# Mutations in a minibinder against D,D-heptose 1,7-bisphosphate phosphatase

Target sequence: MKKRARAVFIDRDGVLIRDADHLDSVAGLKVYKRSAQALKLLRGAGFKIIVVTNQSGVARGYFTLTTVRAIHAELRRRLARQGARLDAIYVSPHGPDSGHPWRKPGTGMLLAAGREFGLDLKRSYLIGDKTSDIECARRAGCASILVLTGKGGRDRAYAAKPSAVRRDILAAANWIAGAEKSNLKS

Starting binder sequence: MTQREILKKIKKLIESNDDIKDPEVRKVLAEILGIIEDALSSSSSDDEDEDDEVIDEAMILFSKMSDNPSFKELEEKFDELMEGFELED

The predicted pose of the binder on its target:
């Protein structure tokens, strides 16, 4: 039987890039030093690399989706210069009170990626810096890693327990690679 | 900056803030110093992976104190220090 693909879902702010609290320009974009290495490690382990990000600044009128797309184009360019590539970026532009299923902890972005890439979510992982990321993973049936960059879980909005707590995106990627080796039975 | 230099800077930060009286915070800070000092007592500077693991453990131990008001000022200094390492070009 052919196995379905697996993904690592990655939060943008506080995980892949510095959390600038409603980043509104390319000029403010700061990619963490260890992000590209983490992404290359995860791709080498056979994962699709998918960013899932809440950008309520769009609904709040702080910036537009055009601005968000410009930021993401530059992010991809900087990662590519280091040999790292993202398979997709999903954005929830919805406000915190919208109830929209795409806004994390809602699972809509993960489910959409699951359909697009044929993913087995139970064999997939989510790396986030907020408890809303960990709760999103729980609802979707993914394992999760809380990183201590960004909010470091200090949003304290949800009680869901991550599978691991790690320093940053690279430490999280190393944990995922180690967990995969432990699951090999032959 | 090497992982060993990062360990040294974390150690200095903790030592510069030894006026915290809360016994739970003091116990965790002593544990962090212990693992850092053990790592630094090794003469090998080639083991970046081992030093990286010690930094990882130190951050996890720091995170256990996030709800303690006696730790808040040190937490802010630690967050600034670590973000500086994460963003160096």
């Amino acid at each position: 039987m052919k196995k379905r693909a697996r993904a690592v879902f990655i939060d943008r702010d506080g995980v892949l890039i510095r959390d600038a609290d409603h980043l509104d320009s390319v000029a403010g974009l700061k990619v963490y030093k260890r992000s590209a290495q983490a992404l290359k490690l995860l791709r080498g382990a056979g994962f699709k690399i998918i960013v899932v990000t809440n950008q309520s600044g769009v609904a709040r009128g702080y910036f537009t989706l055009t601005t968000v797309r410009a930021i993401h184009a530059e992010l991809r360019r900087r990662l590519a210069r280091q040999g790292a590539r993202l398979d997709a970026i999903y954005v929830s532009p919805h406000g915190p009170d919208s109830g929209h299923p795409w806004r994390k902890p809602g699972t809509g972005m993960l489910l959409a990626a699951g359909r697009e890439f044929g993913l087995d979510l139970k064999r997939s992982y989510l790396i986030g810096d907020k408890t809303s990321d960990i709760e999103c993973a729980r609802r979707a049936g993914c394992a999760s890693i809380l990183v201590l960059t960004g909010k470091g879980g200090r949003d304290r909005a949800y009680a869901a327990k991550p599978s691991a707590v790690r320093r940053d995106i690279l430490a999280a990627a190393n944990w995922i690679a180690g967990a995969e080796k432990s699951n090999l039975k032959s | 900056m090497t992982q060993r230099e990062i360990l040294k800077k974390i150690k200095k930060l903790i030592e510069s803030n030894d006026d915290i009286k809360d016994p739970e915070v003091r116990k965790v800070l002593a544990e962090i110093l212990g693992i850092i000092e053990d790592a630094l007592s090794s003469s090998s500077s080639d083991d970046e992976d081992e030093d990286d693991e010690v930094i990882d453990e130190a951050m996890i131990l720091f995170s256990k104190m996030s709800d303690n008001p006696s730790f808040k000022e040190l937490e802010e200094k630690f967050d600034e220090l670590m973000e500086g390492f994460e963003l160096e070009d």

The target is D,D-heptose 1,7-bisphosphate phosphatase from unclassified Elusimicrobiota. The site is rich in basic residues, including Arg18, Lys33, Arg34, Arg154, Arg156, Arg166 and Arg167, while Tyr32, Leu148 and Val165 offer packing surfaces. The 89-residue binder meets it mainly through helices 3 and 4.

All structures and binding outcomes here are computed predictions, with no measured affinities behind them. Each mutant is built from and compared with the reference, the best design so far. All mutations are in the binder.

1. Met59Gly with Glu83Ile gives a large predicted loss. In the reference, Met59 on helix 3 rests against target Leu148 and Arg167, and Glu83 on helix 4 pairs with target Arg18. The mutant has neither side chain and cannot be placed reliably. Glycine may also weaken the helix.

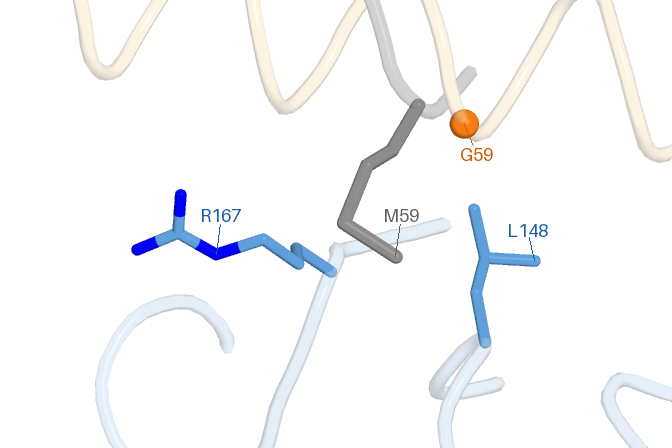
Met59Gly is shown with the old side chain in gray, the new residue in orange, and target Leu148 and Arg167 in blue. These views use one predicted model apiece and draw its polar contacts as dashes; the text goes by what most predictions agree on, which may be fewer bonds.

2. Asp52Lys with Ser66Pro underperforms severely in silico. No dependable binding mode remains. Asp52 forms salt bridges with target Arg34 and Arg167, which lysine would probably repel. Ser66 makes little contact, but proline could distort helix 3.

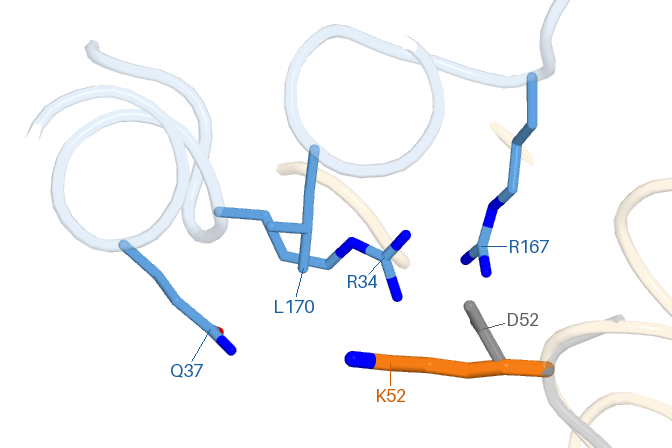
Asp52Lys is overlaid on the reference pose beside target Arg34, Gln37, Arg167 and Leu170.

3. Ile55Phe with Ser66Ala is far less likely to bind, by the model. Its position on the target is uncertain. Ile55 on helix 3 lies against target Arg167, where a ring may be too bulky, whereas Ser66 only grazes target Arg154 and Arg156.

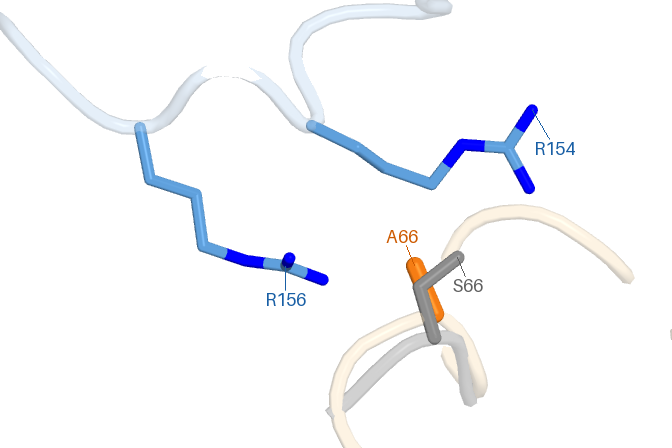
Ser66Ala is overlaid on the reference pose near target Arg154 and Arg156.

4. With Ile55Glu and Glu86Ala, predicted binding is sharply reduced. No convincing complex emerges. Glutamate replaces hydrophobic packing on target Arg167, while alanine removes the helix 4 side chain that pairs with that arginine and touches target Tyr32, Thr149 and Asp168. Either could be responsible.

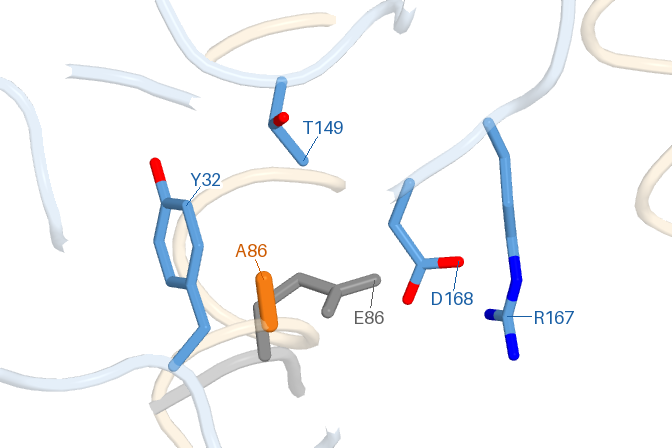
Glu86Ala appears with target Tyr32, Thr149, Arg167 and Asp168.

5. Asp52Glu with Ser63Ala underperforms in silico. The longer Glu52 keeps the salt bridge to target Arg34 but loses the one to Arg167, and Ala63 retains little of serine's contact with target Leu148. Binder Asp56 and Glu83 also lose packing.

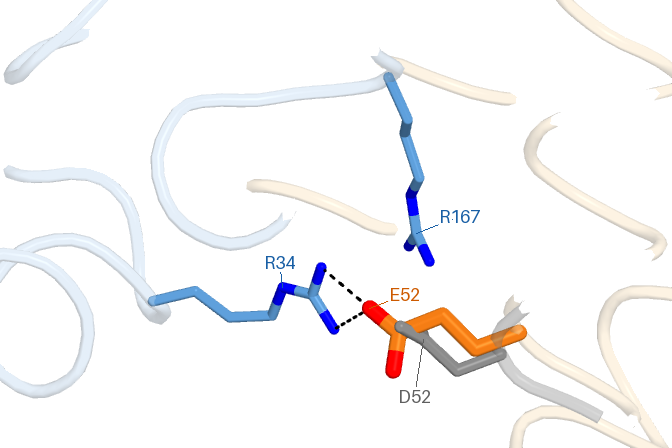
Asp52Glu appears with target Arg34 and Arg167.

6. Ile6Leu with Asp56Asn gives a large predicted gain, and both mutations enter the reference. Position 6 on helix 1 stays marginal to the interface. Asn56 gives up the salt bridge to target Arg166 but packs against it, keeping the hydrogen bond to the target's Arg167 backbone. Binder Glu53 now pairs with Arg166, and binder Phe85 gains packing and a backbone hydrogen bond with target Lys33, although binder Glu86 loses its bridge to Arg167. This rearrangement may explain the gain, but neither mutation is tested alone.

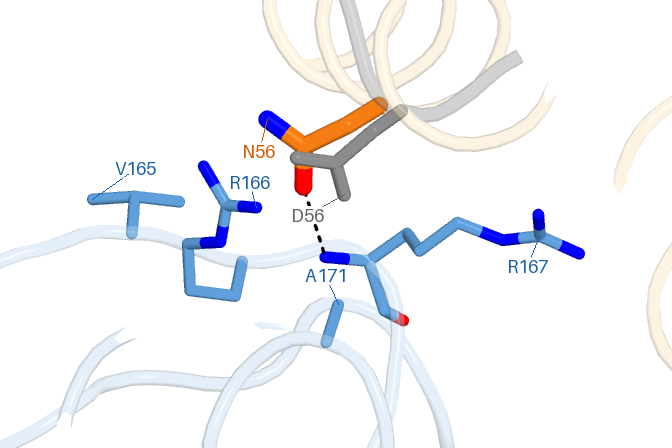
Asp56Asn appears with target Val165, Arg166, Arg167 and Ala171.

7. Phe85Leu with Leu87Ile greatly reduces predicted binding. Leu85 loses the contacts with target Lys33, and Ile87 reaches only target Lys30, where leucine also covers Arg18 and Tyr32. Binder Glu86 loses its backbone bond to Lys33. The end of helix 4 appears to sit less well, despite new contacts from binder Glu83.

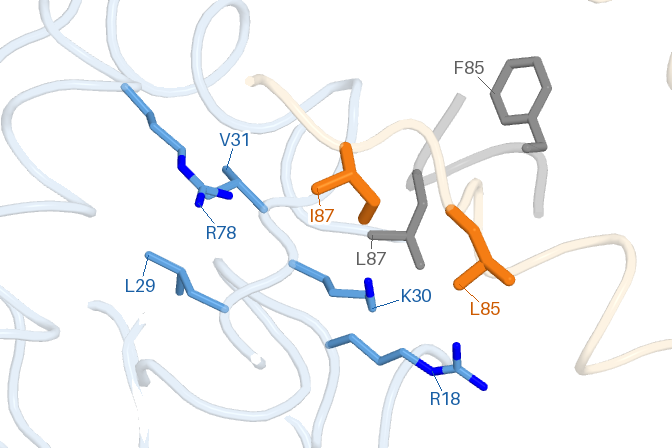
Leu87Ile and Phe85Leu appear with target Arg18, Leu29, Lys30, Val31 and Arg78, with the old binder overlaid on the new pose.

8. Ser63Leu with Glu86Trp underperforms by a wide margin in silico. Leu63, though larger than serine, merely brushes target Leu148. Trp86 keeps glutamate's packing partners and adds target Arg167, but binder Glu88 loses its salt bridge to target Lys33. The added bulk may disturb the fit.

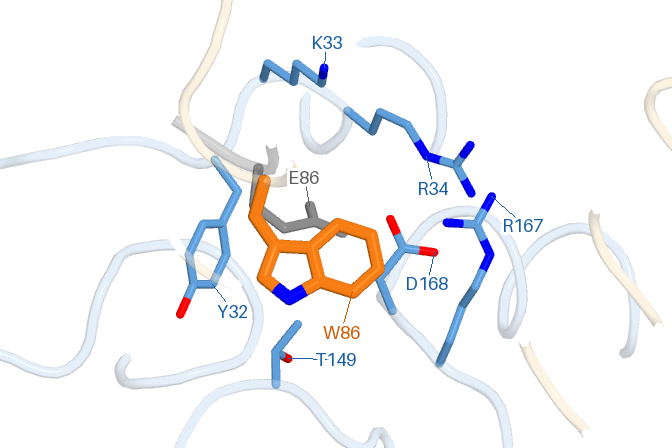
Glu86Trp appears with target Tyr32, Lys33, Arg34, Thr149, Arg167 and Asp168.

9. With Glu76Lys and Glu86Leu, predicted binding is improved, and both are carried forward. Leu86 keeps the packing on target Tyr32 and the backbone bond to Lys33 while removing a negative charge beside target Asp168. Binder Glu83 gains packing and a hydrogen bond with Tyr32. Relief of repulsion by a moderately sized side chain is a plausible cause. Position 76 makes no lasting target contact, but an indirect contribution is possible.

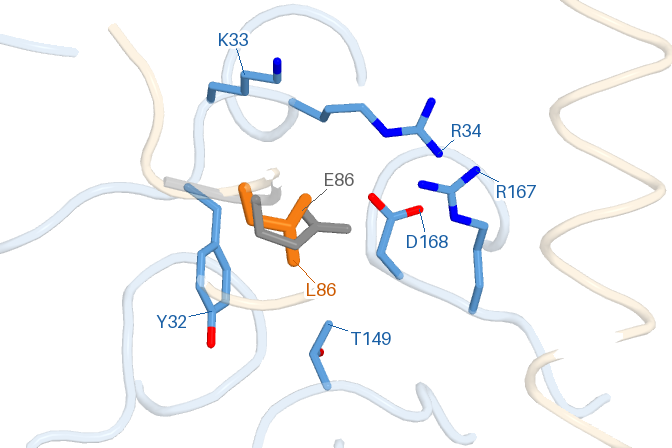
Glu86Leu appears with target Tyr32, Lys33, Arg34, Thr149, Arg167 and Asp168.

10. Asp52Gln with Asn56Tyr is much less likely to bind, by the model. The mutant has no well-defined placement. Neutral glutamine cannot form the salt bridges to target Arg34 and Arg167, and tyrosine may not fit where asparagine bonds to the target backbone.

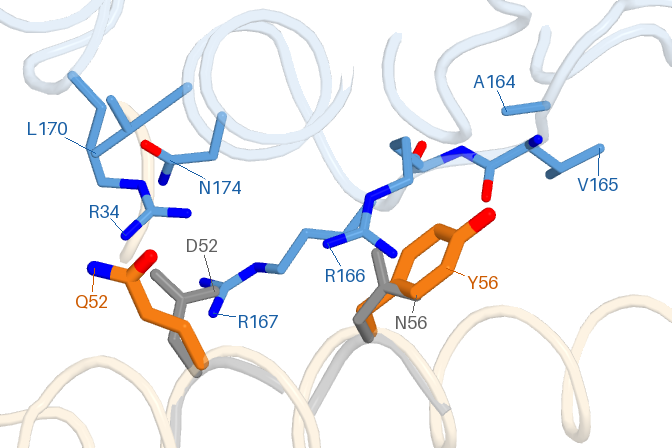
Asn56Tyr and Asp52Gln are overlaid on the reference pose near target residues including Arg34, Arg166 and Arg167.

11. Leu86Ile with Glu88Leu produces a large predicted loss. Ile86 preserves leucine's contacts and adds target Thr149, but Leu88, in the terminal loop, forfeits the salt bridge to target Lys33. Hydrogen bonds from binder Glu83 and Phe85 also vanish, suggesting a looser hold on target Tyr32 and Lys33.

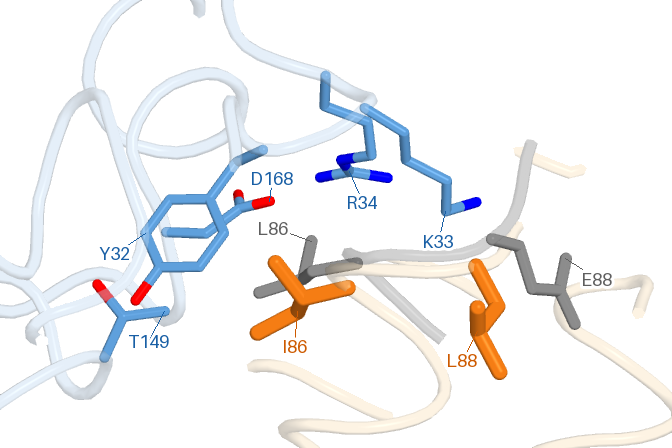
Leu86Ile and Glu88Leu appear with target Tyr32, Lys33, Arg34, Thr149 and Asp168.

12. Glu83Gln with Leu86Phe strongly underperforms in silico. Both original residues lie against target Tyr32, so losing the charge or adding a ring may upset that patch. With no reliable complex, the cause stays open.

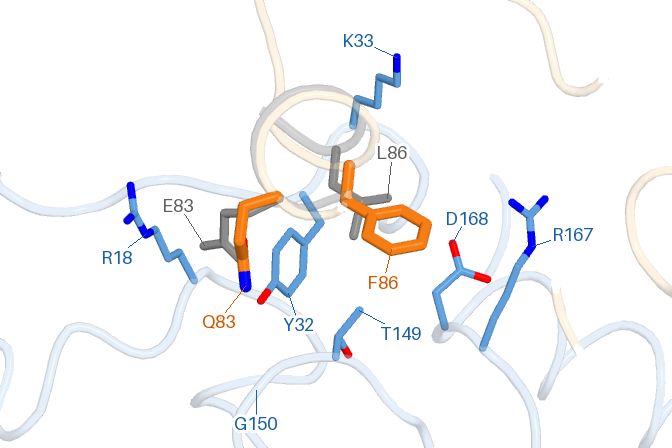
Leu86Phe and Glu83Gln appear with target residues including Arg18, Tyr32 and Lys33.

13. For Asp52Arg with Met59Val, predicted binding is greatly reduced. No trustworthy arrangement is found. Arginine would put a positive charge against target Arg34 and Arg167, and the shorter valine probably cannot span target Leu148 and Arg167 as methionine does.

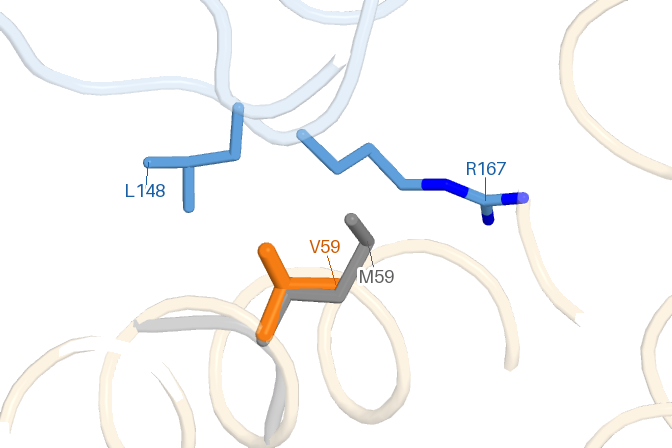
Met59Val is overlaid on the reference pose beside target Leu148 and Arg167.

14. Asp52Glu with Glu88Tyr gives a predicted loss. Glu52 keeps both salt bridges this time but comes close to the like charge of target Asp168. Tyr88 trades the salt bridge to target Lys33 for a glancing contact. Either change may contribute.

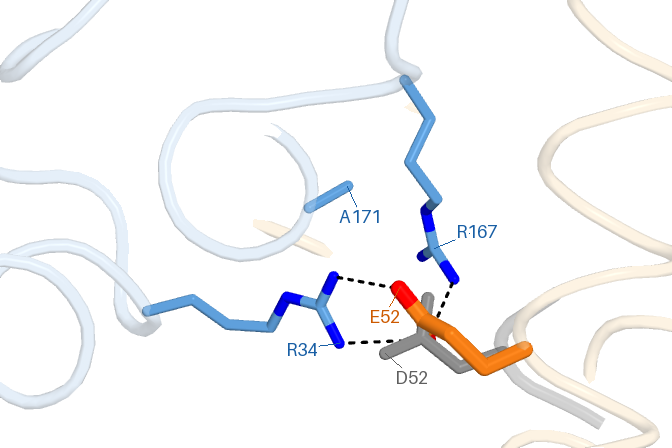
Asp52Glu appears with target Arg34, Arg167 and Ala171.

15. Asp52Leu with Leu86Glu is far less likely to bind, by the model. The binder finds no clear seat. Leu52 cannot form salt bridges with the target arginines, and Glu86 presumably restores the repulsion with target Asp168.

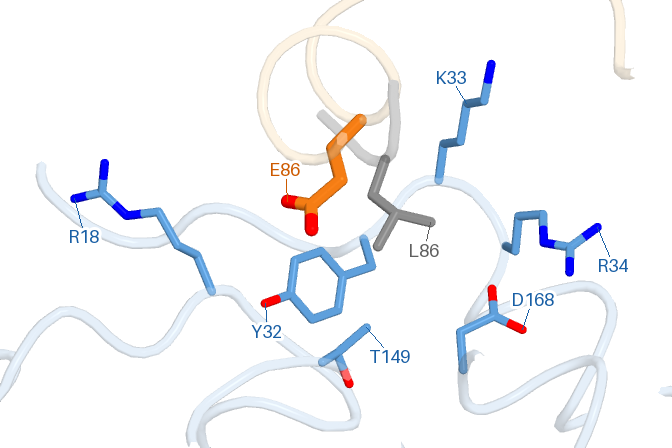
Leu86Glu is overlaid on the reference pose near target residues including Tyr32, Lys33 and Asp168.

16. Glu53Asp with Ile55Gln brings a steep predicted loss. Asp53 still pairs with target Arg166, and Gln55 adds a hydrogen bond to target Arg167 while still packing against it. Binder Glu83 exchanges its contacts with target Tyr32 for a salt bridge to Arg18. These changes do not readily explain so large a drop.

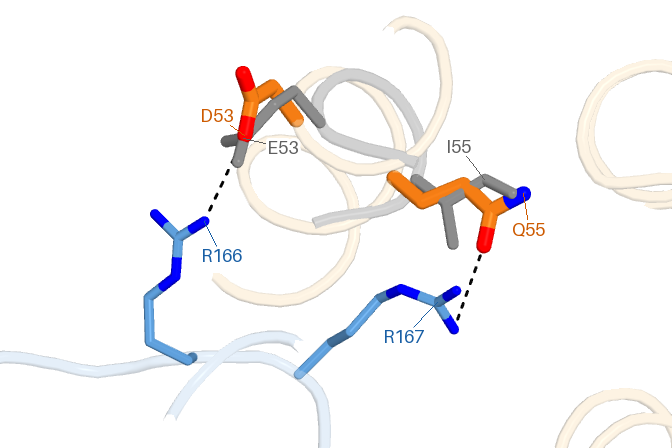
Ile55Gln and Glu53Asp appear with target Arg166 and Arg167.

17. Met59Glu with Asp67Tyr underperforms in silico. Glu59 gains a salt bridge to target Arg167 but leaves Leu148, and Tyr67, in the loop after helix 3, loses the bridge to target Arg156. A new hydrogen bond from binder Ser66 to that arginine apparently does not compensate.

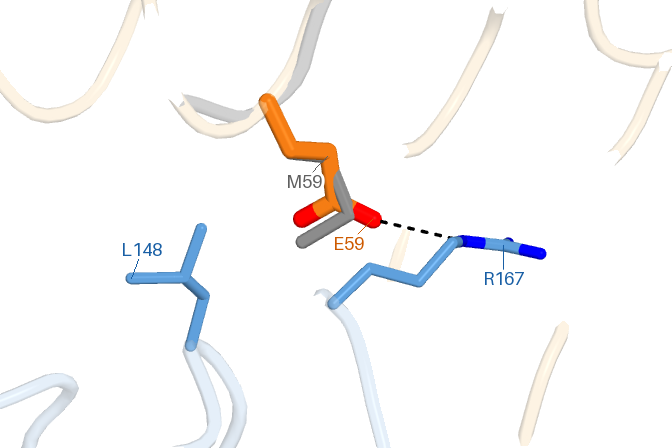
Met59Glu appears with target Leu148 and Arg167.

The best design overall is mutant 9, which carries Ile6Leu, Asp56Asn, Glu76Lys and Glu86Leu. It far outperforms the starting binder in silico, and its interface is predicted with confidence.

Final binder sequence: MTQRELLKKIKKLIESNDDIKDPEVRKVLAEILGIIEDALSSSSSDDEDEDDEVINEAMILFSKMSDNPSFKELEKKFDELMEGFLLED

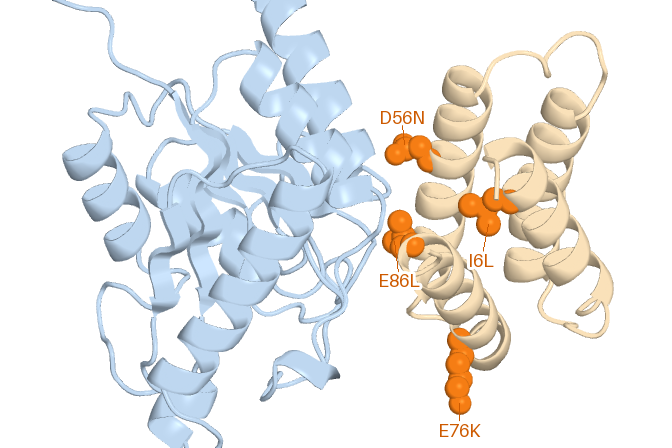
The final complex shows the target in pale blue, the binder in pale orange and the mutated side chains as orange spheres.

The predictions favor a binder that meets this basic site with well-placed acids: Asp52 against target Arg34 and Arg167, Glu53 against Arg166, Asp67 against Arg156 and Glu88 against Lys33. Binder Glu75 and Asp79 pair with target Arg154 but are untested. On helix 3, the favored design has hydrophobic Ile55, Met59 and Ile60 over target Arg167, Leu148 and Val165, a small Ser63, and a compact, neutral Asn56 bonding to the target backbone. On helix 4, Glu83, Phe85, Leu86 and Leu87 hold the target loop around Tyr32 and Lys33 through packing and hydrogen bonds.

The predictions disfavor replacing binder Asp52, even with glutamate, removing the acid at 88, or substituting Ile55 or Met59. At 86, leucine is preferred to an acid or an aromatic ring. Because every mutant carries two mutations, these preferences for single positions remain inferences.